# Mutating a nanobody against a CsbD-like protein

The target is a CsbD-like domain-containing protein from Alphaproteobacteria.

Target sequence: MNALDDLKADLVKLRGEAEVQVHLATMEAKQEWGNIEAKWNRFVAEAGLHKSGEEIGTALQNLGNELRDAYRRLKKAL

Starting nanobody, numbered sequentially along the chain rather than by an antibody scheme: QVQLVESGGGVVQTGDSLMLSCTVSGHIFSLLDMGWFRQTPRKQREFVAAINSSGSLTIYGNSVKGRFTVSRDNAKNMVYLRMNSLKPEDTAVYFCAVIKSGLSGATDEKYVKYWGQGTQVTVSS

In silico complex, binder last:
Amino acid sequence: MNALDDLKADLVKLRGEAEVQVHLATMEAKQEWGNIEAKWNRFVAEAGLHKSGEEIGTALQNLGNELRDAYRRLKKAL
Amino acid sequence: QVQLVESGGGVVQTGDSLMLSCTVSGHIFSLLDMGWFRQTPRKQREFVAAINSSGSLTIYGNSVKGRFTVSRDNAKNMVYLRMNSLKPEDTAVYFCAVIKSGLSGATDEKYVKYWGQGTQVTVSS
Repeated sequence: MNALDDLKADLVKLRGEAEVQVHLATMEAKQEWGNIEAKWNRFVAEAGLHKSGEEIGTALQNLGNELRDAYRRLKKAL
Repeated sequence: QVQLVESGGGVVQTGDSLMLSCTVSGHIFSLLDMGWFRQTPRKQREFVAAINSSGSLTIYGNSVKGRFTVSRDNAKNMVYLRMNSLKPEDTAVYFCAVIKSGLSGATDEKYVKYWGQGTQVTVSS
């Protein structure tokens, strides 16, 4: 399993956990979720352009790390 | 670009169960939020069910809640719709869909990015 596959699995898990909590949350938490979802959409788009067998680039790794941190912070705040 | 292919439709009797499948191409399937919609000739396209990328959250249209279950298998690039206690009112063409706005927007067809070709389900009395 390559670095991109590991990152995808981590982010999908963290996003899914946070999404359940936000689904039941206040308007304030849903607004912050919207900001994170914009970054998620960028990640999905960039991952879709990634060629099979290619090592993950620094930019995509950094975007993934930012998302990981954002989901973890949001989950703690809820 | 992803491609969506539905299967499992057919003619069944009232009270029967049926499982629809959707095969989704590409290496980003595990990242996609997915949904099911249905269309009858006399009505606008109706939201049926949606599931987020991990499968941790599902939502259902009121007319199917409690009877239908959406699920996914990310290893096989598959989304499923198990339909129990089928009624004549469930007769429709069922479409698999990729949702572009997350599950909070999943009920509105305007937020569907890609549609499948559809599979016919006909429920007889």

Every structure and binding outcome here is a computer prediction, not a laboratory measurement.

## Step 1: S56T

Can the S56T variant out-bind the parent sequence, the best design so far?

Result: No, the prediction is a tie. Ser56, in the nanobody's CDR2 loop, rests against a target helix at Gly16 and hydrogen-bonds to that residue's backbone. Threonine also has a hydroxyl and keeps the bond, though it loses the close packing. The starting design remains the parent.

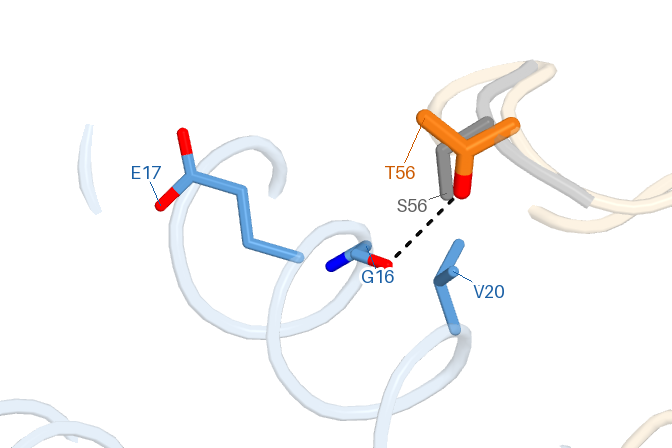
S56T near target Gly16, Glu17 and Val20, with the old side chain in gray, the new one in orange and target residues in blue. Only one of the repeated predictions is pictured each time, with dashes for its possible hydrogen bonds; some don't hold up in repeat predictions, and the text doesn't count them.

## Step 2: S53R+S56G

Does S53R+S56G improve or worsen binding to the target?

Result: It greatly worsens predicted binding. In the parent, CDR2 Ser53 hydrogen-bonds to target Arg15, and Ser56 to the Gly16 backbone. The variant has no reliable pose, so its contacts are unknown. Arginine would bring bulk and positive charge up against Arg15, while glycine removes a hydroxyl, and either could be responsible.

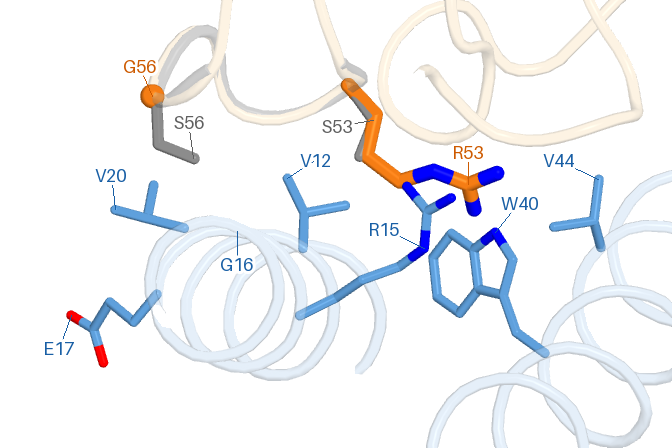
S53R+S56G laid onto the parent's pose, near target Val12, Arg15, Gly16 and Trp40.

## Step 3: S56P+K100I

Claim: the S56P+K100I variant and the parent sequence bind about equally. True or false?

Result: False; the variant is predicted to bind worse. Pro56, which cannot donate a hydrogen bond, loses serine's hold on target Gly16, and nearby binder Ser54 comes away from target Val12. In CDR3, Ile100 makes a backbone hydrogen bond to target Asn41, which lysine only grazed. The CDR2 losses may outweigh that gain, but the mutations are not separated.

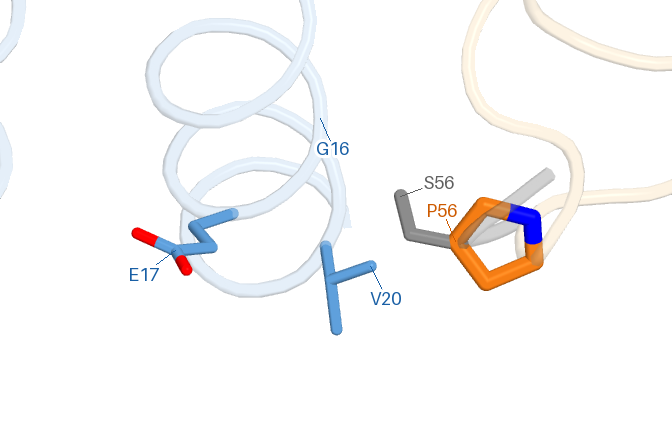
S56P beside target Gly16, Glu17 and Val20.

## Step 4: S53Q

Is the S53Q variant an improvement over the parent sequence?

Result: No, it is a predicted step backward. Binder Ser53 hydrogen-bonds to target Arg15, and with glutamine there the model finds no dependable pose. Glutamine is uncharged and can also accept a hydrogen bond, so polarity alone seems insufficient. The site probably needs a short side chain.

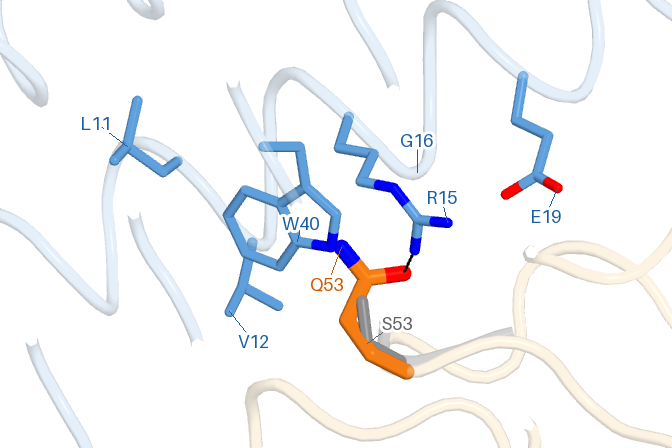
S53Q among target Val12, Arg15, Glu19 and Trp40.

## Step 5: S54A+L57Y

Would swapping the parent sequence for the S54A+L57Y variant give us a better binder?

Result: Yes, the model predicts an improvement. Both mutations lie in CDR2. Ala54 sits against target Val12 as serine did, now offering a nonpolar methyl to a nonpolar neighbor. Leu57 lay across target Glu19, Val20 and His23, whereas Tyr57 packs only on His23, a loop residue. An aromatic ring may suit that histidine, though neither mutation can be credited alone. This variant becomes the parent sequence.

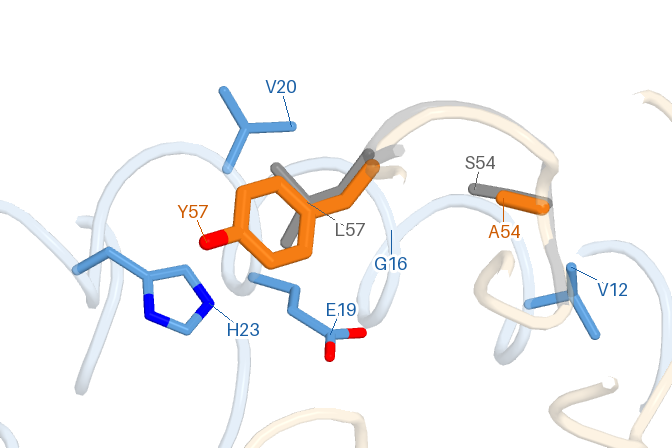
S54A+L57Y with target Val12, Gly16, Glu19, Val20 and His23.

## Step 6: I28T+S101G

In the computational model, does I28T+S101G tighten or loosen the complex?

Result: It tightens the modelled complex. In CDR1, Ile28 presses on target Ala47 and Gly48, which the smaller, more polar Thr28 only brushes. In CDR3, Gly101 grazes target Asn41 just as serine did. These contacts do not explain the gain, although less bulk might let the loops settle more easily. Both mutations are carried forward.

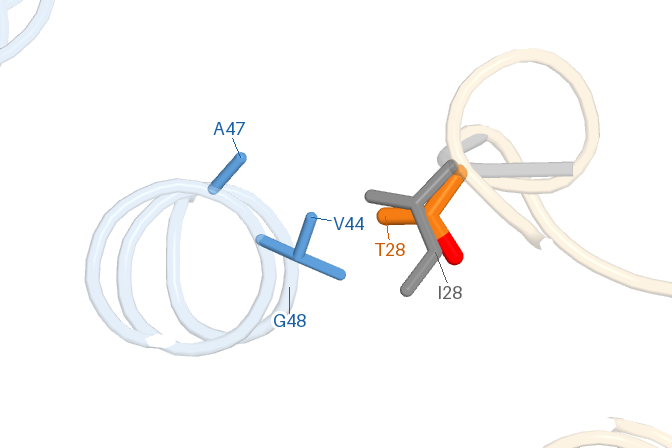
I28T beside target Val44, Ala47 and Gly48.

## Step 7: S53D+A54S

Can the S53D+A54S variant out-bind the parent sequence?

Result: No, it is predicted to fall far short. The parent's Ser53 hydrogen-bonds to target Arg15, while Ala54 lightly touches target Val12 and Gly16. Aspartate looks like a natural partner for arginine, yet no trustworthy pose emerges. Since the starting design accommodates Ser54, suspicion falls on Asp53. Its carboxylate may not fit, or may add too much negative charge near target Glu19.

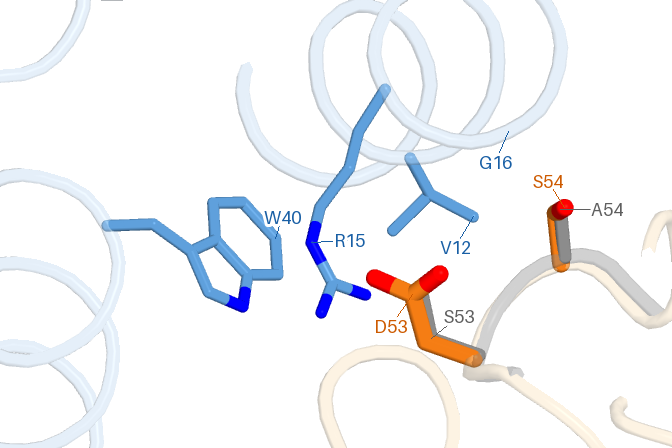
S53D+A54S laid onto the parent's pose, near target Val12, Arg15, Gly16 and Trp40.

## Step 8: A54S+K113Q

Can you tell whether A54S+K113Q improves or worsens binding?

Result: Neither; it looks neutral in the model. Binder Ser54 packs against target Val12, where alanine made only light contact. Position 113, in CDR3, has no lasting contact as lysine or glutamine. Tolerance of Ser54 strengthens the case against Asp53, and hints that Tyr57 mattered more than Ala54 in step 5. The parent is unchanged.

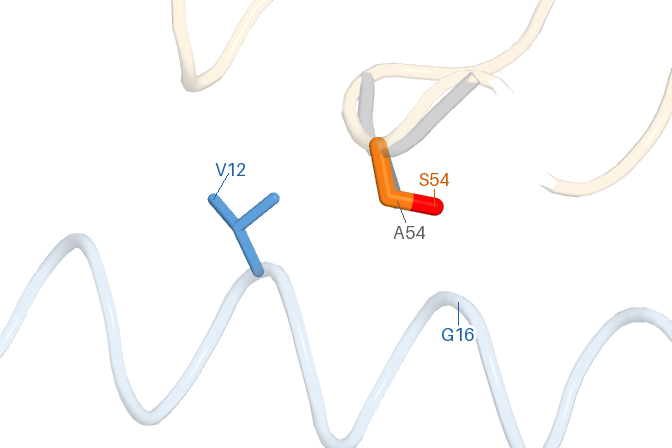
A54S next to target Val12 and Gly16.

## Step 9: S30I+L31F

Claim: the S30I+L31F variant and the parent sequence bind about equally. True or false?

Result: False; predicted binding is far worse. In the parent's CDR1, Ser30 skims target Lys8 and Val12, and Leu31 nestles among target Lys8, Trp40, Phe43 and Val44. The variant cannot be placed with confidence. Phenylalanine may be too large for that mostly hydrophobic patch, but Ile30 also adds bulk and could be the cause.

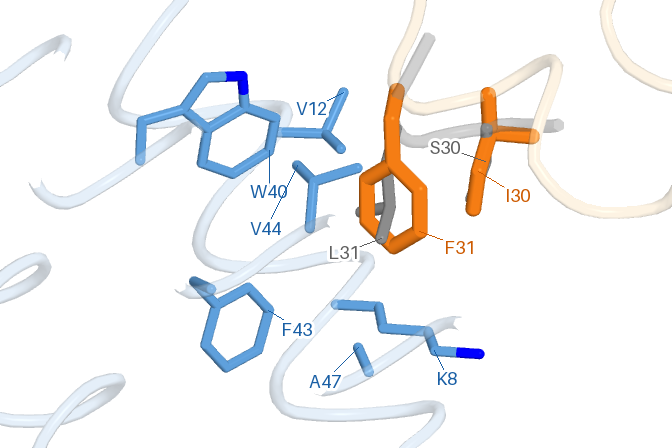
S30I+L31F near target Lys8, Val12, Trp40, Phe43 and Val44.

## Step 10: L103Y

Is the L103Y variant an improvement over the parent sequence?

Result: No, the prediction is a large step backward. CDR3 Leu103 just reaches target Glu19, whereas tyrosine makes no steady contact. Elsewhere, binder Tyr57 gains a hydrogen bond to target His23, and the binder's Gly101 backbone gains one to target Asn41. However, CDR1 His27 loses both the bond from its backbone to target Lys8 and its bond to the target's Ala47 backbone. The nanobody appears to shift, and losing that CDR1 anchor may outweigh the new bonds.

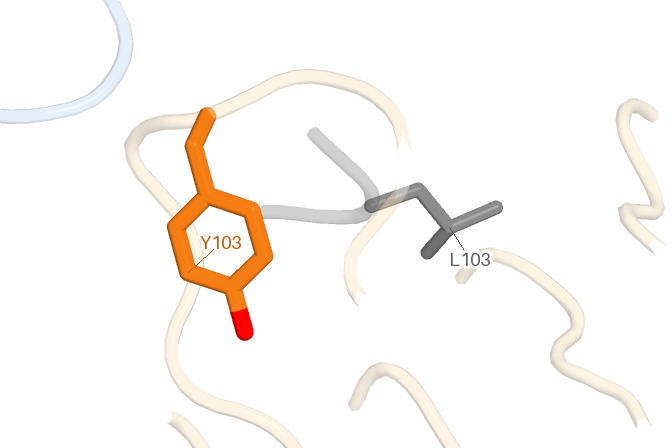
L103Y with the parent laid onto the new pose, and no target residue close enough to draw.

## Step 11: A54F+S56L

Would swapping the parent sequence for the A54F+S56L variant give us a better binder?

Result: No, the model predicts a major setback. The parent's small Ala54 and Ser56 lie close to the target helix around Val12 and Gly16, and the variant has no credible pose. Leucine cannot make serine's side-chain hydrogen bond to the Gly16 backbone, and a rigid phenyl ring may crowd the helix. Their separate effects are unknown.

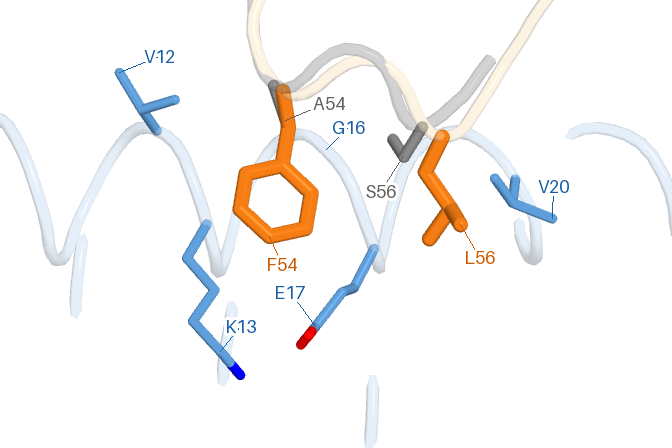
A54F+S56L along target Val12, Lys13, Gly16, Glu17 and Val20.

## Step 12: L31T+L32Y

In the computational model, does L31T+L32Y tighten or loosen the complex?

Result: It loosens the modelled complex considerably. In CDR1, Thr31 retains leucine's contacts with target Lys8, Trp40 and Val44 but no longer reaches Phe43. Tyr32 packs on target Val44, which Leu32 only skimmed, and binder Tyr57 loses a contact it makes with target Glu19 in the parent. A shorter, polar residue at 31 probably fills the hydrophobic patch poorly, though Tyr32 may also disturb the fit.

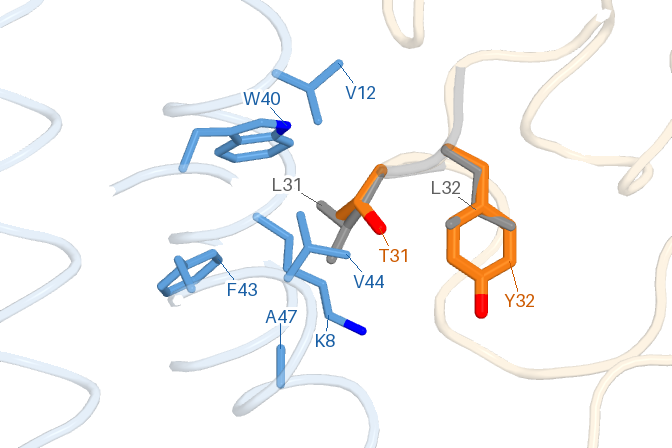
L31T+L32Y near target Lys8, Trp40, Phe43 and Val44.

## Step 13: S56N

Can the S56N variant out-bind the parent sequence?

Result: Yes, by prediction it can. Asn56 preserves both serine's hydrogen bond to the target's Gly16 backbone and the packing there. The gains appear elsewhere: binder Tyr57 packs on target Val20 and hydrogen-bonds to His23, while binder His27 packs on target Gly48. Glycine leaves the helix backbone accessible, and asparagine's longer reach may satisfy it while seating the nanobody better than serine or threonine does. This variant becomes the parent sequence.

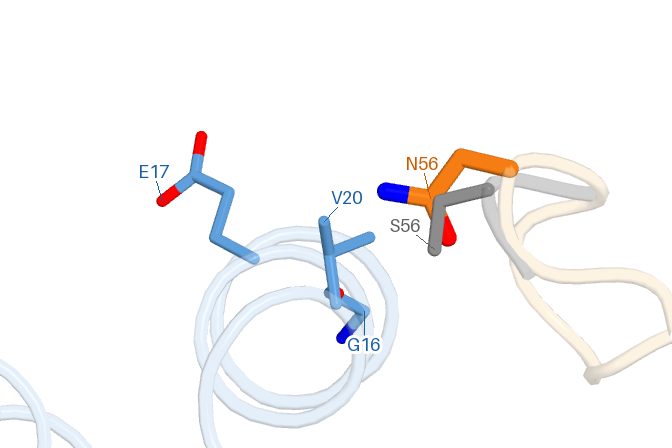
S56N beside target Gly16, Glu17 and Val20.

## Step 14: T28I

Does T28I improve or worsen binding to the target?

Result: It sharply worsens predicted binding. Binder Thr28 lightly touches target Val44, Ala47 and Gly48, and restoring isoleucine brings back firm packing on the last two. More contact is therefore not always better, although the contacts do not reveal why. This single reversal shows that the model prefers threonine here, and suggests that I28T contributed to the gain in step 6.

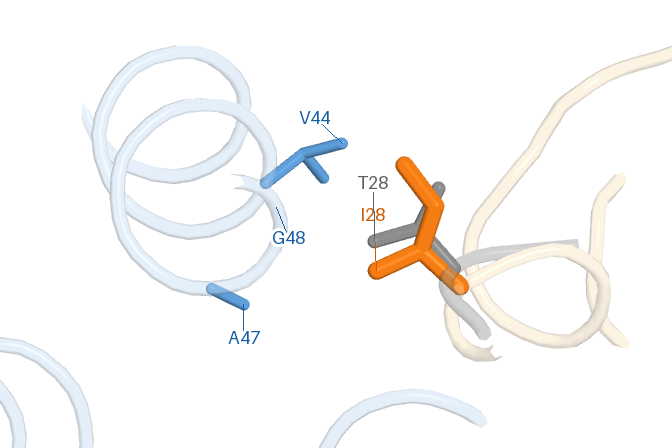
T28I facing target Val44, Ala47 and Gly48.

## Step 15: K100Q+S104L

Claim: the K100Q+S104L variant and the parent sequence bind about equally. True or false?

Result: True, about equally in the model. Neither CDR3 position has a steady target contact in the parent. Gln100 now brushes target Asn41, and Leu104 packs on target Val22, His23 and Trp33, a plausible home for a hydrophobic side chain. The binder's Leu103 backbone also hydrogen-bonds to target Glu19, while binder Asn52 stops packing on that glutamate. Gains and losses may cancel, and the parent stays.

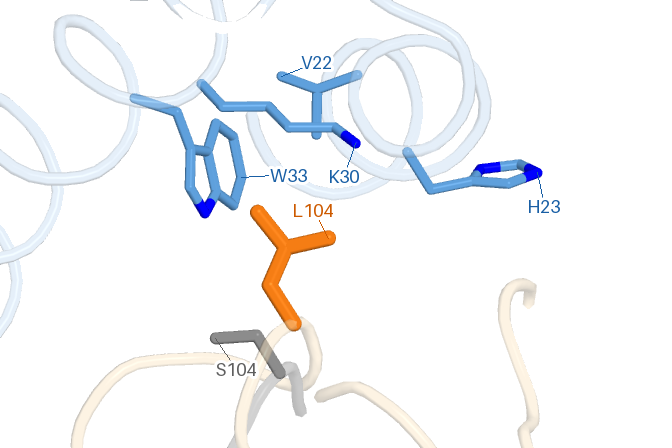
S104L near target Val22, His23, Lys30 and Trp33.

## Step 16: S30I+T107S

Is the S30I+T107S variant an improvement over the parent sequence?

Result: No, it is a large predicted step backward. Ile30 presses on target Lys8, which serine only skimmed, while CDR3 position 107 has no steady contact before or after. Binder His27 loses its packing on target Gly48, and Tyr57 its packing on Val20. Binder Asp33 also moves away from the like-charged target Glu19, without rescuing the design. Ile30, shared with step 9, is the likelier culprit and may wedge the partners apart.

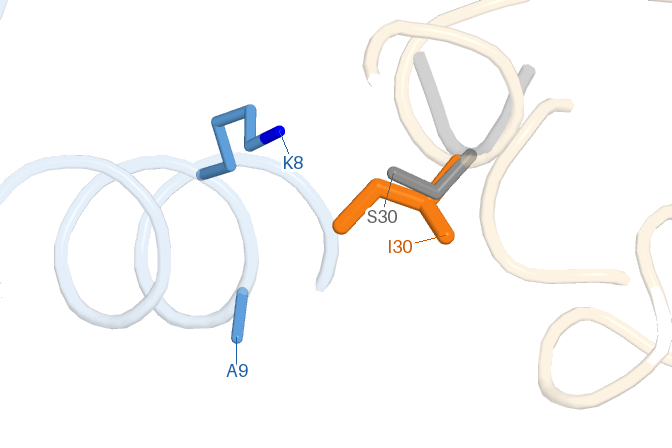
S30I beside target Lys8 and Ala9.

## Step 17: K100Q

Would swapping the parent sequence for the K100Q variant give us a better binder?

Result: No, the model sees a lateral change. Neither lysine nor glutamine at binder position 100 holds a contact with the target, so the positive charge seems dispensable. Read alongside step 15, this suggests that Leu104 also adds little, despite its new packing. The parent is retained.

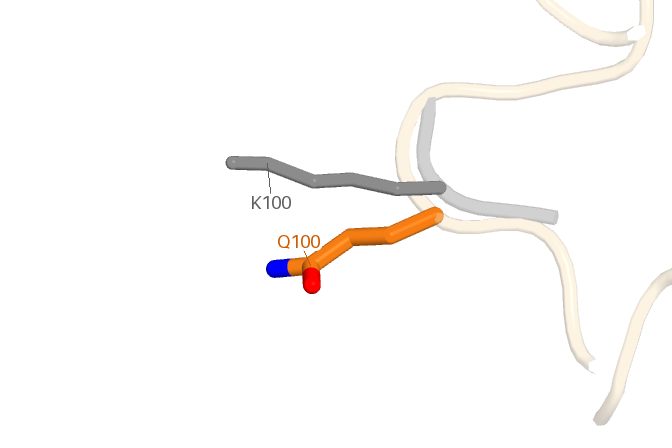
K100Q, with no target residue near enough to draw.

## Step 18: S30A+A54M

In the computational model, does S30A+A54M tighten or loosen the complex?

Result: Neither; the modelled complex is about as tight as before. Binder Ala30 stays small, grazing target Val12 but no longer Lys8. Met54 extends alanine's contact with target Val12 to Lys13, Gly16 and Glu17. A flexible chain can apparently lie along this helix, but the pair brings no net benefit and is not kept.

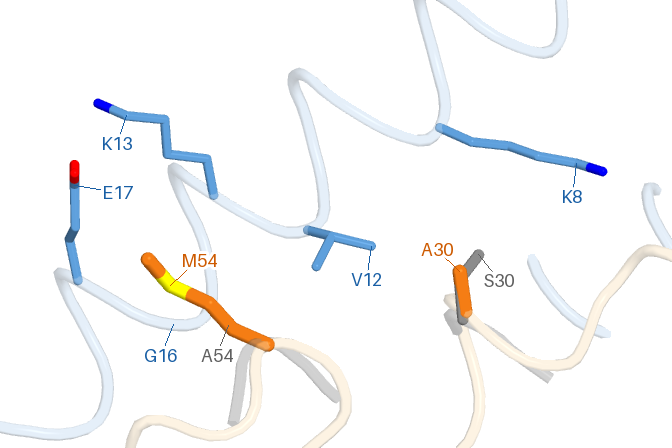
S30A+A54M with target Lys8, Val12, Lys13, Gly16 and Glu17.

## Step 19: D33Y+N52T

Can the D33Y+N52T variant out-bind the parent sequence?

Result: No, it falls far short in the prediction. The parent's CDR1 Asp33 forms a salt bridge with target Arg15, despite lying near the acidic Glu19 and Glu37. CDR2 Asn52 packs on and hydrogen-bonds to target Glu19. The variant yields no reliable pose. Tyrosine cannot form the salt bridge and threonine may not reach Glu19, so either change could be costly.

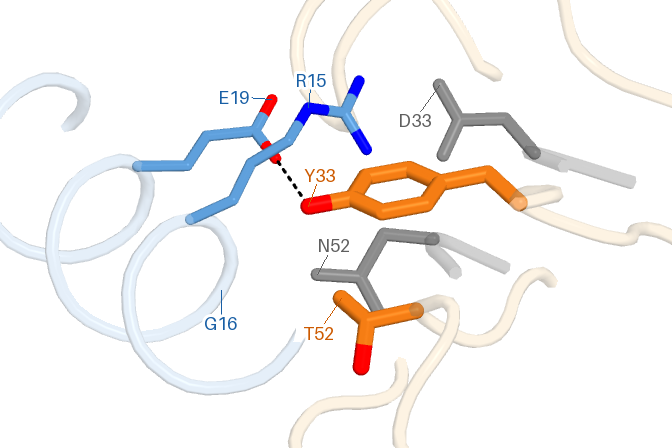
D33Y+N52T near target Arg15, Gly16 and Glu19.

## The resulting design

The best design is the step 13 variant, carrying I28T+S54A+S56N+L57Y+S101G. It is predicted to bind far better than the starting nanobody, and its interface is modelled with confidence.

Final sequence: QVQLVESGGGVVQTGDSLMLSCTVSGHTFSLLDMGWFRQTPRKQREFVAAINSAGNYTIYGNSVKGRFTVSRDNAKNMVYLRMNSLKPEDTAVYFCAVIKGGLSGATDEKYVKYWGQGTQVTVSS

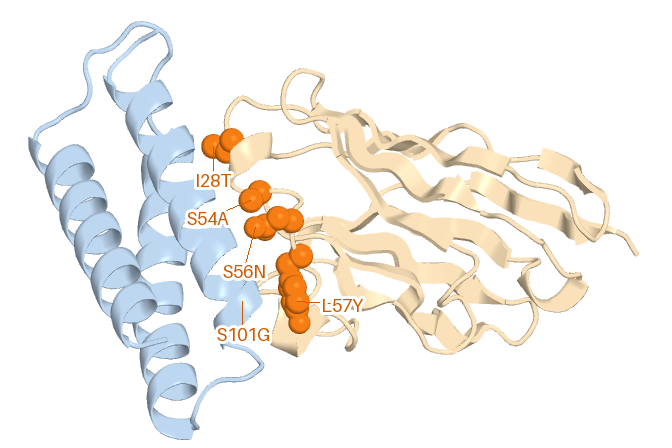
The whole final complex, with the target in pale blue, the nanobody in pale orange and side chains that differ from the start as orange spheres.

## What this target wants from a binder

The predictions favor an interface carried by CDR1 and CDR2. In CDR1, they favor His27 hydrogen-bonding to target Lys8 and the Ala47 backbone, and a medium-sized hydrophobic Leu31 against target Lys8, Trp40, Phe43 and Val44. Beside these, threonine is preferred to isoleucine at 28, and position 30 seems best kept small, as serine or alanine.

Around target Arg15 and Glu19, the favored arrangement is polar: acidic Asp33 and short Ser53 engage the arginine, and Asn52 engages the glutamate. The evidence is most direct for Ser53, since the other two are changed only together. Further along CDR2, the predictions favor Asn56 for bonding to the target's Gly16 backbone, and aromatic Tyr57 against target Glu19, Val20 and His23. Position 54 is more forgiving, accepting serine, alanine or methionine.

The predictions argue against glutamine at 53, isoleucine at 28 and tyrosine at 103, each tested alone. Combined mutations also cast doubt on charged residues at 53, isoleucine at 30, phenylalanine or threonine at 31, phenylalanine at 54, and residues at 56 that cannot hydrogen-bond through their side chains. Extra packing, including from CDR3, brings no dependable predicted gain, so the favored designs preserve the CDR1 and CDR2 contacts first.